Client: The target is a cupin from Labilibaculum: MGDLKLMQEYAHKGEGFSPLYISGEWQVAQINYAPNQAIGSITSIDIHFKTDELFVLLKGTAILIAAIRNDGKVLSFETTLMKQGVVYNIPKMVWHNIALEPTAEVLIFEDKNSHLGEYEIVDLSLEEQKSLTQQLKKTIFDNTQIGATK

The starting minibinder is: MRITADLTGLSADDQSRVRLLAEAFFLDDDIDDVEIEYKTNADDDDDDKYTLFGRLFGGRFRFDFKFKLASVDDIYDAFKSAYRELQRRRRQ

A model of the two together, with the target as the first chain:
């Protein structure tokens, strides 16, 4: 008889993206800072066709990015400075990414099979990358308040 | 661009915010490194209780700044002032 574990623990301490838990219906992953997720370093966006994707900020600060894209071009970006204690949903069929500062850690919840051809990643043009970076800066300037209590 | 910061004395949340603001103000093709230091002024009875230091550098580029601050709330305006001076010098 194998041992039955009644409680199981998962954690991610390293850089970047790591799956933590995969079940028959959904998975939990964590994304920590890596240089390719820095504010000036976002070069792509992705879309999931059949699953929503939930984001929860654990530590630090992160900016969630959504985009409207048509005919291979981004028409607009929407950016939100994440707050702890809030669950953010990116609905299926919404182009998105996330920008992280060096201390940020974010949990992600999505369908177990989201990587099996039910998603797409596209590169942003240099003009689109510059537009996104400008909008990320604006979001930071508009929403970052030093000295505020948690 | 790489940000190194010694922000001892600020809350964890404020340390994260300072790093974000430094990136937002100073992200630039000519700047490889940003060093930020924030410290409480010892044995000082004037209104400026803190000092903010910054060093920006890369390749042929160098720009340093120092501000005495009365409050942690002044960090945003200090970065903004440093940014304005940086832009003024680069137009020269």
């Amino acid at each position: 008889m194998g041992d039955l574990k009644l409680m199981q623990e998962y954690a991610h301490k390293g850089e970047g993206f790591s799956p933590l838990y995969i079940s028959g219906e959904w998975q939990v992953a964590q994304i920590n800072y890596a240089p390719n997720q820095a504010i000036g370093s976002i070069t792509s966006i992705d879309i999931h066709f059949k699953t929503d994707e939930l984001f929860v900020l654990l530590k630090g600060t992160a900016i969630l990015i959504a985009a409207i894209r048509n005919d291979g071009k981004v028409l607009s970006f929407e950016t939100t400075l994440m707050k702890q204690g809030v669950v953010y949903n990116i609905p299926k069929m919404v182009w998105h990414n996330i920008a992280l500062e060096p201390t940020a850690e974010v949990l992600i919840f999505e369908d177990k099979n989201s990587h099996l051809g039910e998603y797409e990643i596209v590169d942003l043009s240099l003009e689109e990358q510059k537009s996104l970076t400008q909008q990320l800066k604006k979001t930071i300037f508009d929403n970052t308040q030093i000295g505020a209590t948690k | 661009m790489r940000i190194t910061a010694d922000l001892t004395g600020l809350s964890a949340d404020d340390q994260s915010r300072v790093r974000l603001l430094a990136e937002a103000f100073f992200l630039d093709d000519d700047i490889d490194d940003v060093e930020i230091e924030y410290k409480t002024n010892a044995d000082d009875d004037d209104d400026d209780k803190y000092t903010l230091f910054g060093r920006l550098f890369g390749g042929r580029f160098r720009f340093d700044f120092k501000f005495k601050l009365a409050s942690v709330d002044d960090i945003y305006d200090a970065f903004k002032s440093a940014y304005r001076e940086l832009q003024r010098r680069r137009r020269q």

Consultant: All structures and outcomes here are computed, not measured.

Client: Glu23, in the binder's first helix, rests against target Ile39. Is Glu23Arg predicted to improve binding?

Consultant: Yes, greatly, and this mutant becomes the template. Arg23 keeps the Ile39 contact and forms a salt bridge with target Glu101, probably replacing repulsion with attraction.

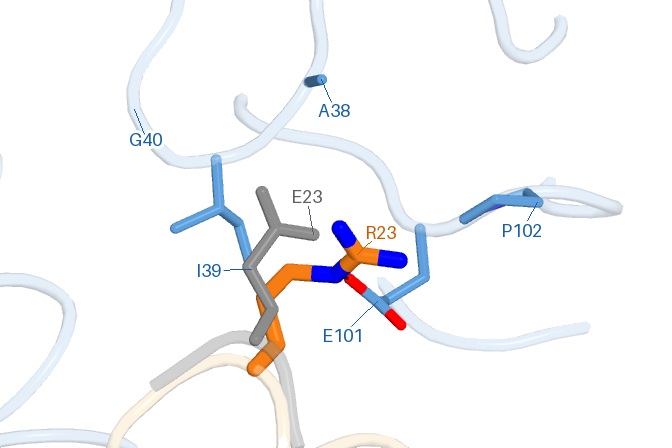
Glu23Arg near target Ile39 and Glu101, with the old side chain gray, the new one orange and the target blue. Here and below, any dashes link polar atoms that lie close in one sampled model; the description keeps to bonds found in a majority of the models.

Client: Binder Arg17 lies against target Thr144 and Ile146, and Arg23 holds that bridge. Does the Arg17Thr, Arg23Asn mutant bind more tightly than the template?

Consultant: No, far less tightly in the prediction, with no reliable placement on the target. Both side chains become shorter and neutral, so lost reach or charge at either could matter.

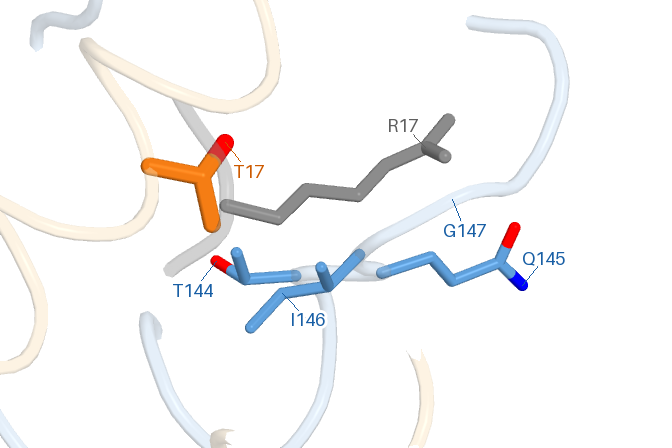
Arg17Thr beside target Thr144 and Ile146.

Client: Would Arg23Tyr with Val72Thr make the binder better? Arg23 meets target Ile39 and Glu101, while Val72, in the second helix, grazes Ile146 and Gly147.

Consultant: Probably not; it looks much worse. The binder shifts, Tyr23 hydrogen-bonds to the target backbone at Ile39, Leu100 and Glu101, and Thr72 makes no lasting contact. The missing salt bridge is a plausible cause, though neither edit is isolated.

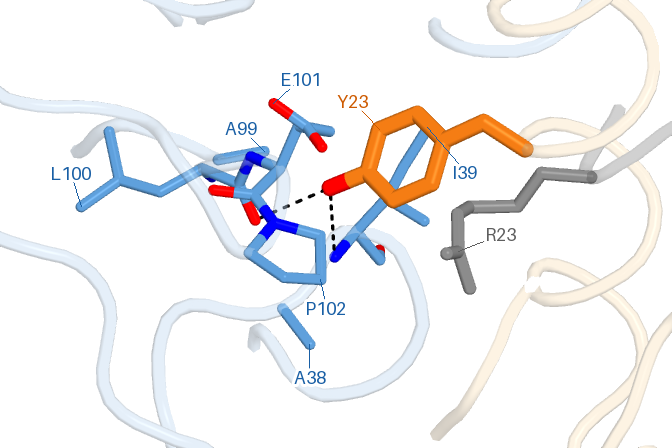
Arg23Tyr near target Ile39, Leu100 and Glu101.

Client: Binder Leu20 sits against target Thr61, Glu101 and Ile140, Phe25 against Phe141, and Tyr76 skims Phe141 and Ile146. Does Leu20Ile, Phe25Trp, Tyr76Arg gain or lose affinity?

Consultant: It loses much of its predicted affinity, and no dependable complex emerges. Different branching, a larger ring or a new charge could each disturb the fit.

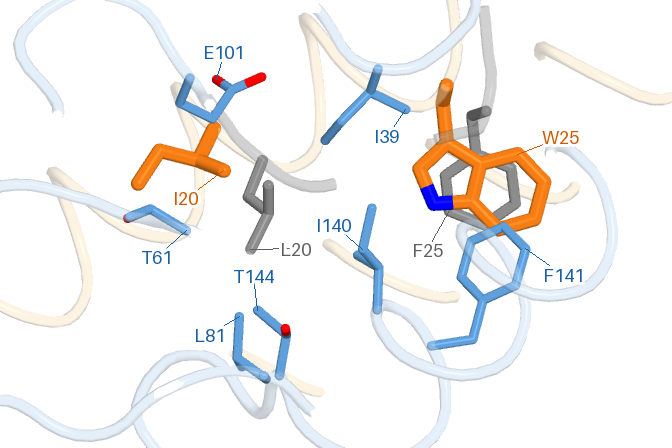
Leu20Ile and Phe25Trp overlaid on the template's pose, near target Thr61, Ile140 and Phe141.

Client: Leu27, in a binder loop, contacts target Ile39 and Lys137. How would you classify the effect of Leu27Val on binding?

Consultant: Sharply decreased, by prediction. Val27 only brushes those residues, Gly40 and Thr133. Valine is still hydrophobic but seems too short to span the gap.

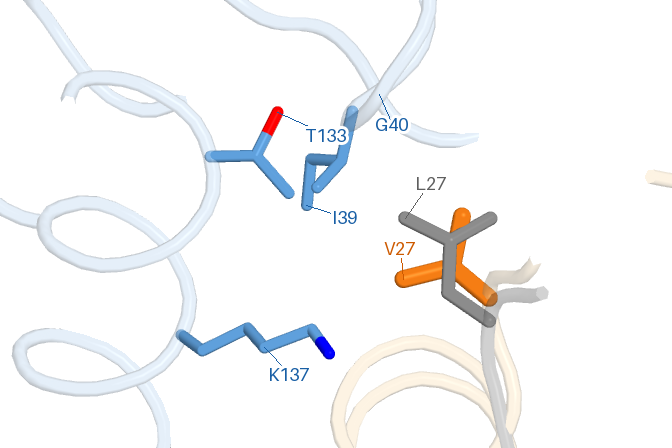
Leu27Val among target Ile39, Gly40, Thr133 and Lys137.

Client: Binder Val18 touches target Ile146, and Phe25 touches Phe141. Could Val18Ser with Phe25Ser cost the binder some grip?

Consultant: Yes, the modelled grip loosens greatly. Each serine hardly reaches its partner. Polar hydroxyls probably suit these greasy surfaces poorly, but the blame can't be divided.

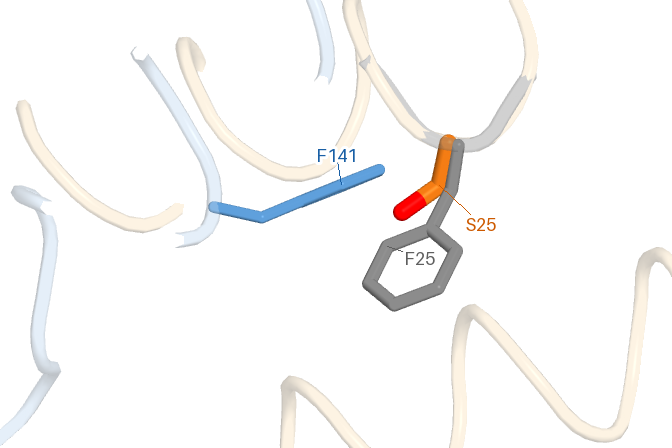
Phe25Ser beside target Phe141.

Client: Does Leu20Trp alone improve binding, given that leucine's place against target Thr61, Glu101 and Ile140?

Consultant: No, predicted binding declines steeply, and the binder finds no convincing position. The double ring is probably too bulky for this space.

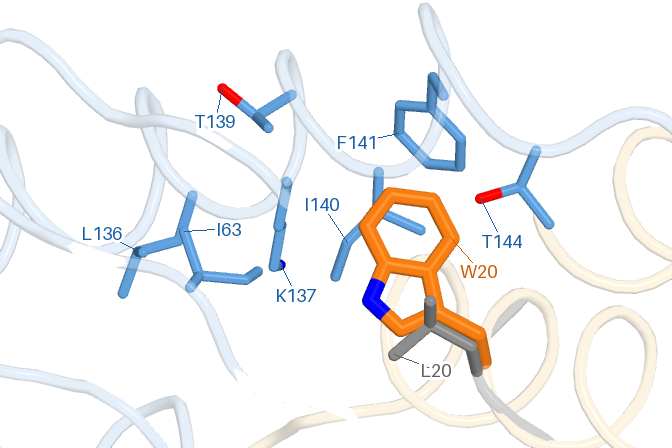
Leu20Trp overlaid on the template's pose, near target Ile63, Leu136 and Ile140.

Client: At that same spot, does the smaller Leu20Thr bind more tightly?

Consultant: No, it is expected to bind far less tightly. Thr20 hydrogen-bonds to target Glu101 and still meets Ile140, but loses Thr61. The polar bond apparently cannot replace leucine's hydrophobic filling.

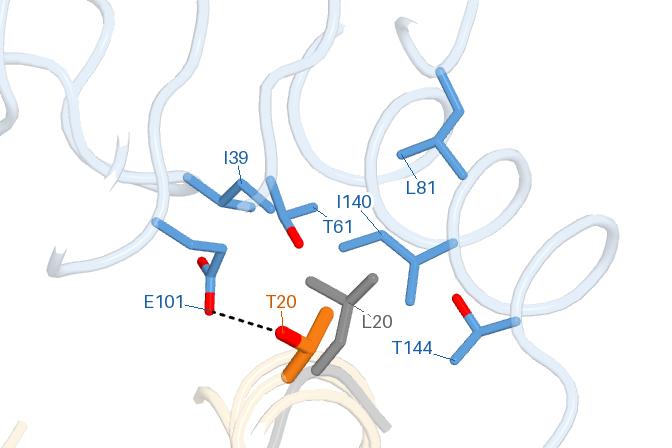
Leu20Thr among target Thr61, Glu101 and Ile140.

Client: Would Phe25Ala, Val72Ala and Tyr76Lys make the binder better? Phe25 leans on target Phe141, Val72 grazes Ile146 and Gly147, and Tyr76 grazes Phe141 and Ile146.

Consultant: Probably, yes; the predicted gain is clear, and this becomes the template. Ala25 still touches Phe141, and Ala72 skims Ile146. Lys76 hydrogen-bonds to the target backbone at Phe141 and Thr144, and both it and binder Lys80 lie against Phe141. Removing two rings may make room for the lysines, though no edit can be credited alone.

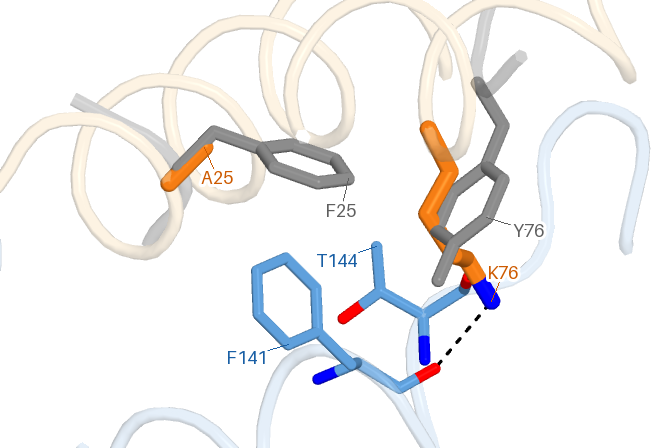
Tyr76Lys and Phe25Ala near target Phe141 and Thr144.

Client: Binder Leu21 covers target Phe141, Thr144 and Ile146; Leu27 now meets Ile39, Gly40 and Thr133; Leu20 sits as before. Does Leu20Phe, Leu21Tyr, Leu27Phe gain or lose affinity?

Consultant: It loses heavily in the prediction, with no trustworthy binding arrangement. Three aromatic rings may overcrowd surfaces that fit leucines.

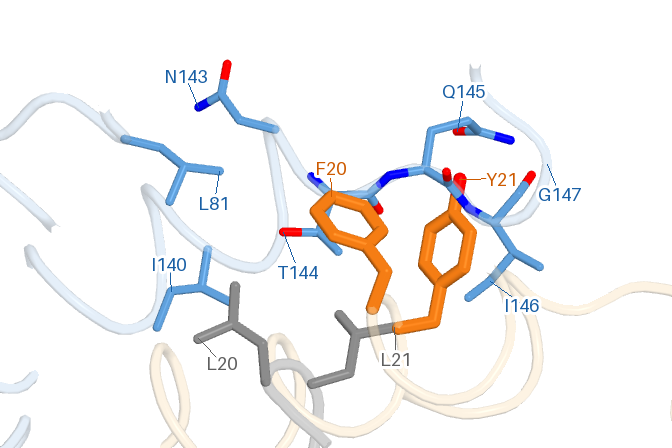
Leu20Phe and Leu21Tyr overlaid on the template's pose, near target Ile140, Thr144 and Ile146.

Client: Lys39, on a binder strand, has no steady contact with the target. How would you classify Lys39Arg?

Consultant: Predicted binding is essentially unchanged, so the template stays. Arginine keeps the charge and likewise engages nothing on the target.

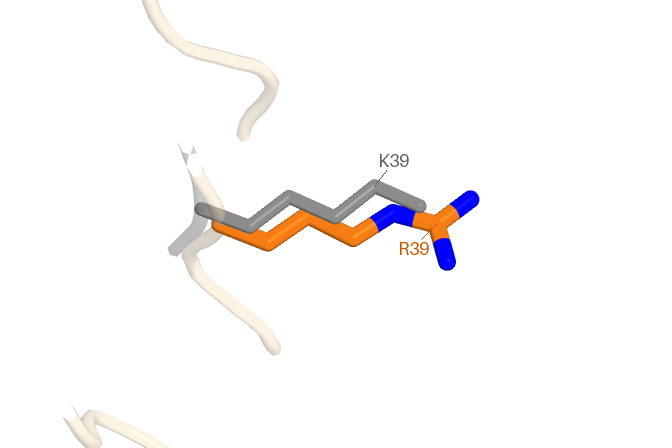
Lys39Arg, with no target residue close enough to draw.

Client: Asp73, in the binder's second helix, just brushes target Ile146. Could Asp73Ser cost some grip?

Consultant: No, the computed grip stays about as before, and the edit isn't kept. Ser73 is equally peripheral, which probably explains the indifference.

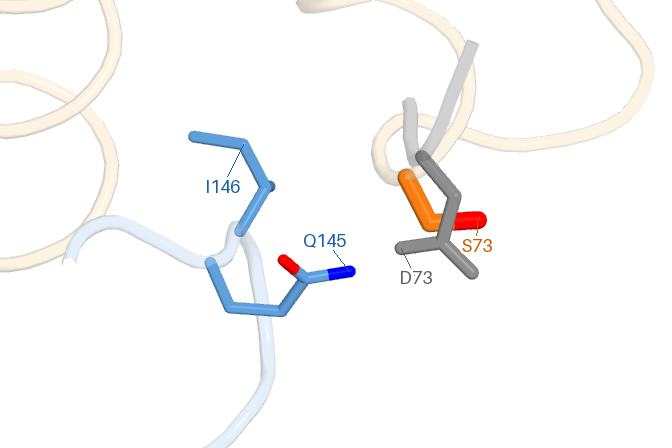
Asp73Ser near target Gln145 and Ile146.

Client: Binder Asp13 grazes target Lys150, and Leu20 still meets Thr61, Glu101 and Ile140. Does Asp13Lys with Leu20Trp improve binding?

Consultant: No, predicted binding falls drastically, without a credible complex. Tryptophan alone did that to the earlier template, so it is the likely cause; the charge reversal's effect is unknown.

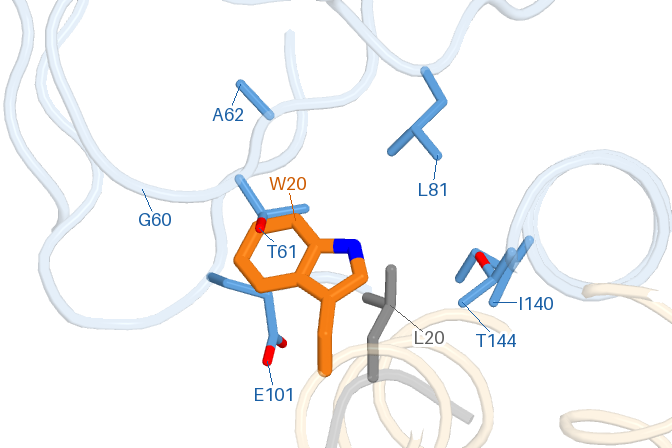
Leu20Trp overlaid on the template's pose, near target Thr61, Leu81 and Ile140.

Client: Ile36, on a binder strand, makes no lasting target contact. Does Ile36Leu bind more tightly?

Consultant: No, about as tightly in the model, and the template stands. Leu36 also stays off the interface. Binder Asp28 gains a hydrogen bond to target Gln134 and a salt bridge to Lys137, without evident benefit.

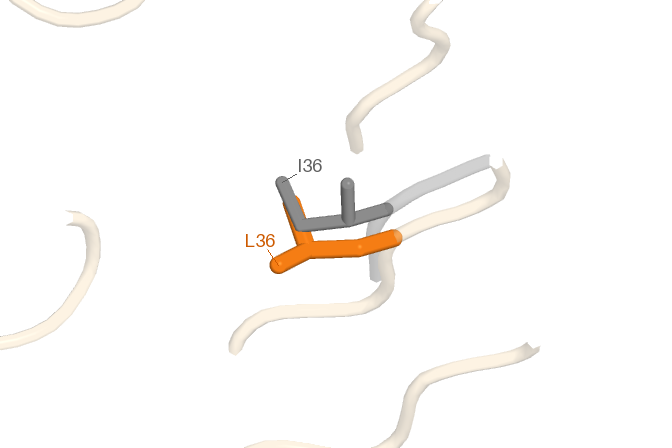
Ile36Leu, with no target residue close enough to draw.

Client: Asp14 touches target Ile146 and hydrogen-bonds to Gly147's backbone, while Leu27 meets Ile39, Gly40 and Thr133. Would Asp14Glu with Leu27Phe make the binder better?

Consultant: Probably not; it looks far worse. Glu14 loses the hydrogen bond, and both Phe27 and binder Arg23 lose target Ile39. The longer acid or the rigid ring could each spoil a close fit.

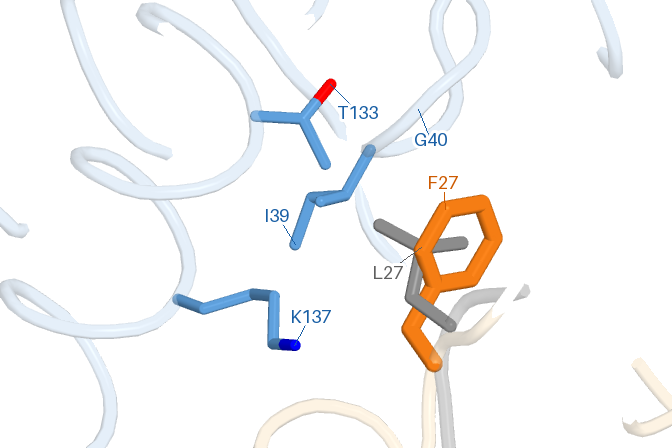
Leu27Phe near target Ile39, Gly40 and Thr133.

Client: Asp29, in a binder loop, has no steady target contact, and Asp73 brushes target Ile146. Does Asp29Ala with Asp73Ser gain or lose affinity?

Consultant: It clearly gains predicted affinity and becomes the template. Ala29 makes no stable contact, and Ser73 grazes target Gln145 and Ile146. Since Asp73Ser alone was neutral, Asp29Ala probably matters, alone or in combination. Binder Leu27 and Asp28 now meet target Lys137, and Asp28 hydrogen-bonds to Gln134. Ile36Leu brought similar contacts without a gain, however, so they don't fully explain this.

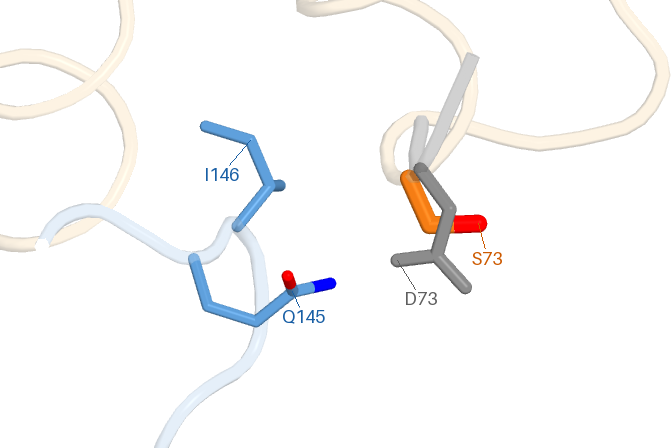
Asp73Ser beside target Gln145 and Ile146.

Client: Binder Ala72 only skims target Ile146. How would you classify Ala72Pro?

Consultant: Unchanged, as far as the prediction shows, so alanine stays. Proline skims the same residue. It often disrupts helices, but seems tolerated at this edge.

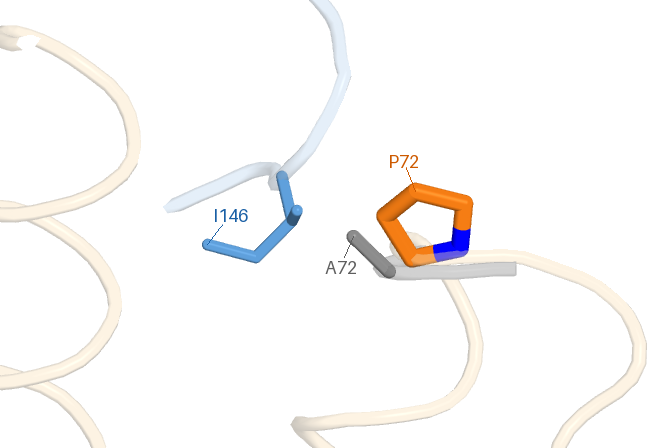
Ala72Pro beside target Ile146.

Client: Binder Ala24 nestles against target Ile140 and Phe141, and Ala25 against Phe141. Could Ala24Glu with Ala25Asp cost some grip?

Consultant: Yes, the predicted grip loosens severely, leaving no reliable placement. Pressing two charged groups against a hydrophobic patch is probably costly.

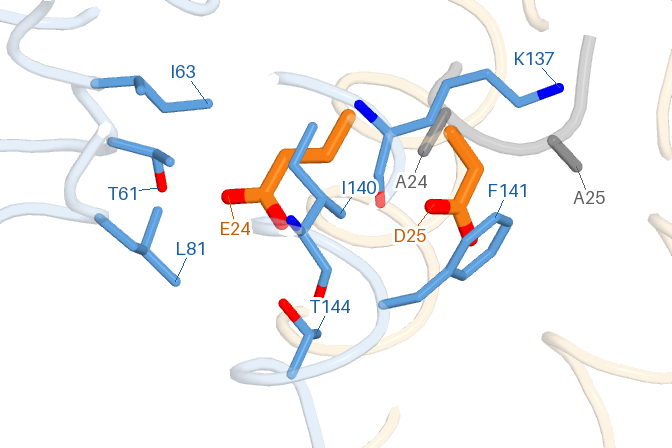
Ala24Glu and Ala25Asp overlaid on the template's pose, near target Lys137, Ile140 and Phe141.

Client: Which design is best overall?

Consultant: The one carrying Glu23Arg, Phe25Ala, Asp29Ala, Val72Ala, Asp73Ser and Tyr76Lys. It is predicted to bind far better than the start, with a confidently modelled interface.

Its sequence is: MRITADLTGLSADDQSRVRLLARAAFLDADIDDVEIEYKTNADDDDDDKYTLFGRLFGGRFRFDFKFKLASASDIKDAFKSAYRELQRRRRQ

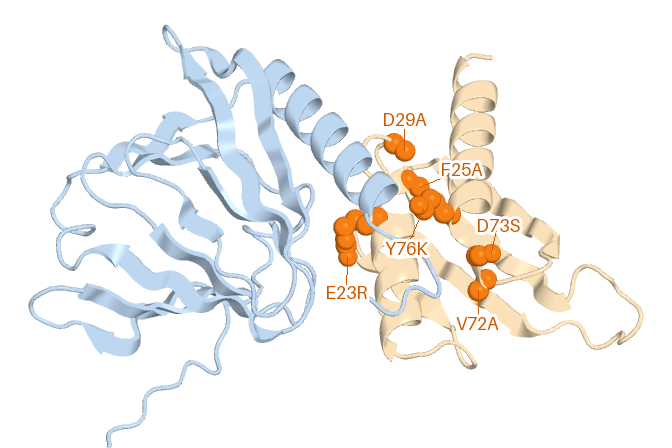
The final complex, with the target pale blue, the binder pale orange and side chains that differ from the start as orange spheres.

Client: What does this target want from a binder?

Consultant: The predictions favor a close-fitting hydrophobic face: binder Leu20, Leu21, Ala24 and Ala25 covering target Ile140, Phe141 and Ile146, with Leu27 reaching Ile39 and Lys137. Around it, they favor a long positive side chain at binder position 23, facing target Glu101. The best model also uses binder Asp14, Arg17 and Lys76 to hydrogen-bond to the target backbone, Lys80 against Phe141, and Asp28 opposite Lys137, though their individual worth is untested.

They disfavor shrinking the binder's leucines at 20 or 27, or putting tryptophan at 20. From combined edits, they also caution against other rings replacing the interface leucines, serines at 18 and 25, and acids at 24 and 25.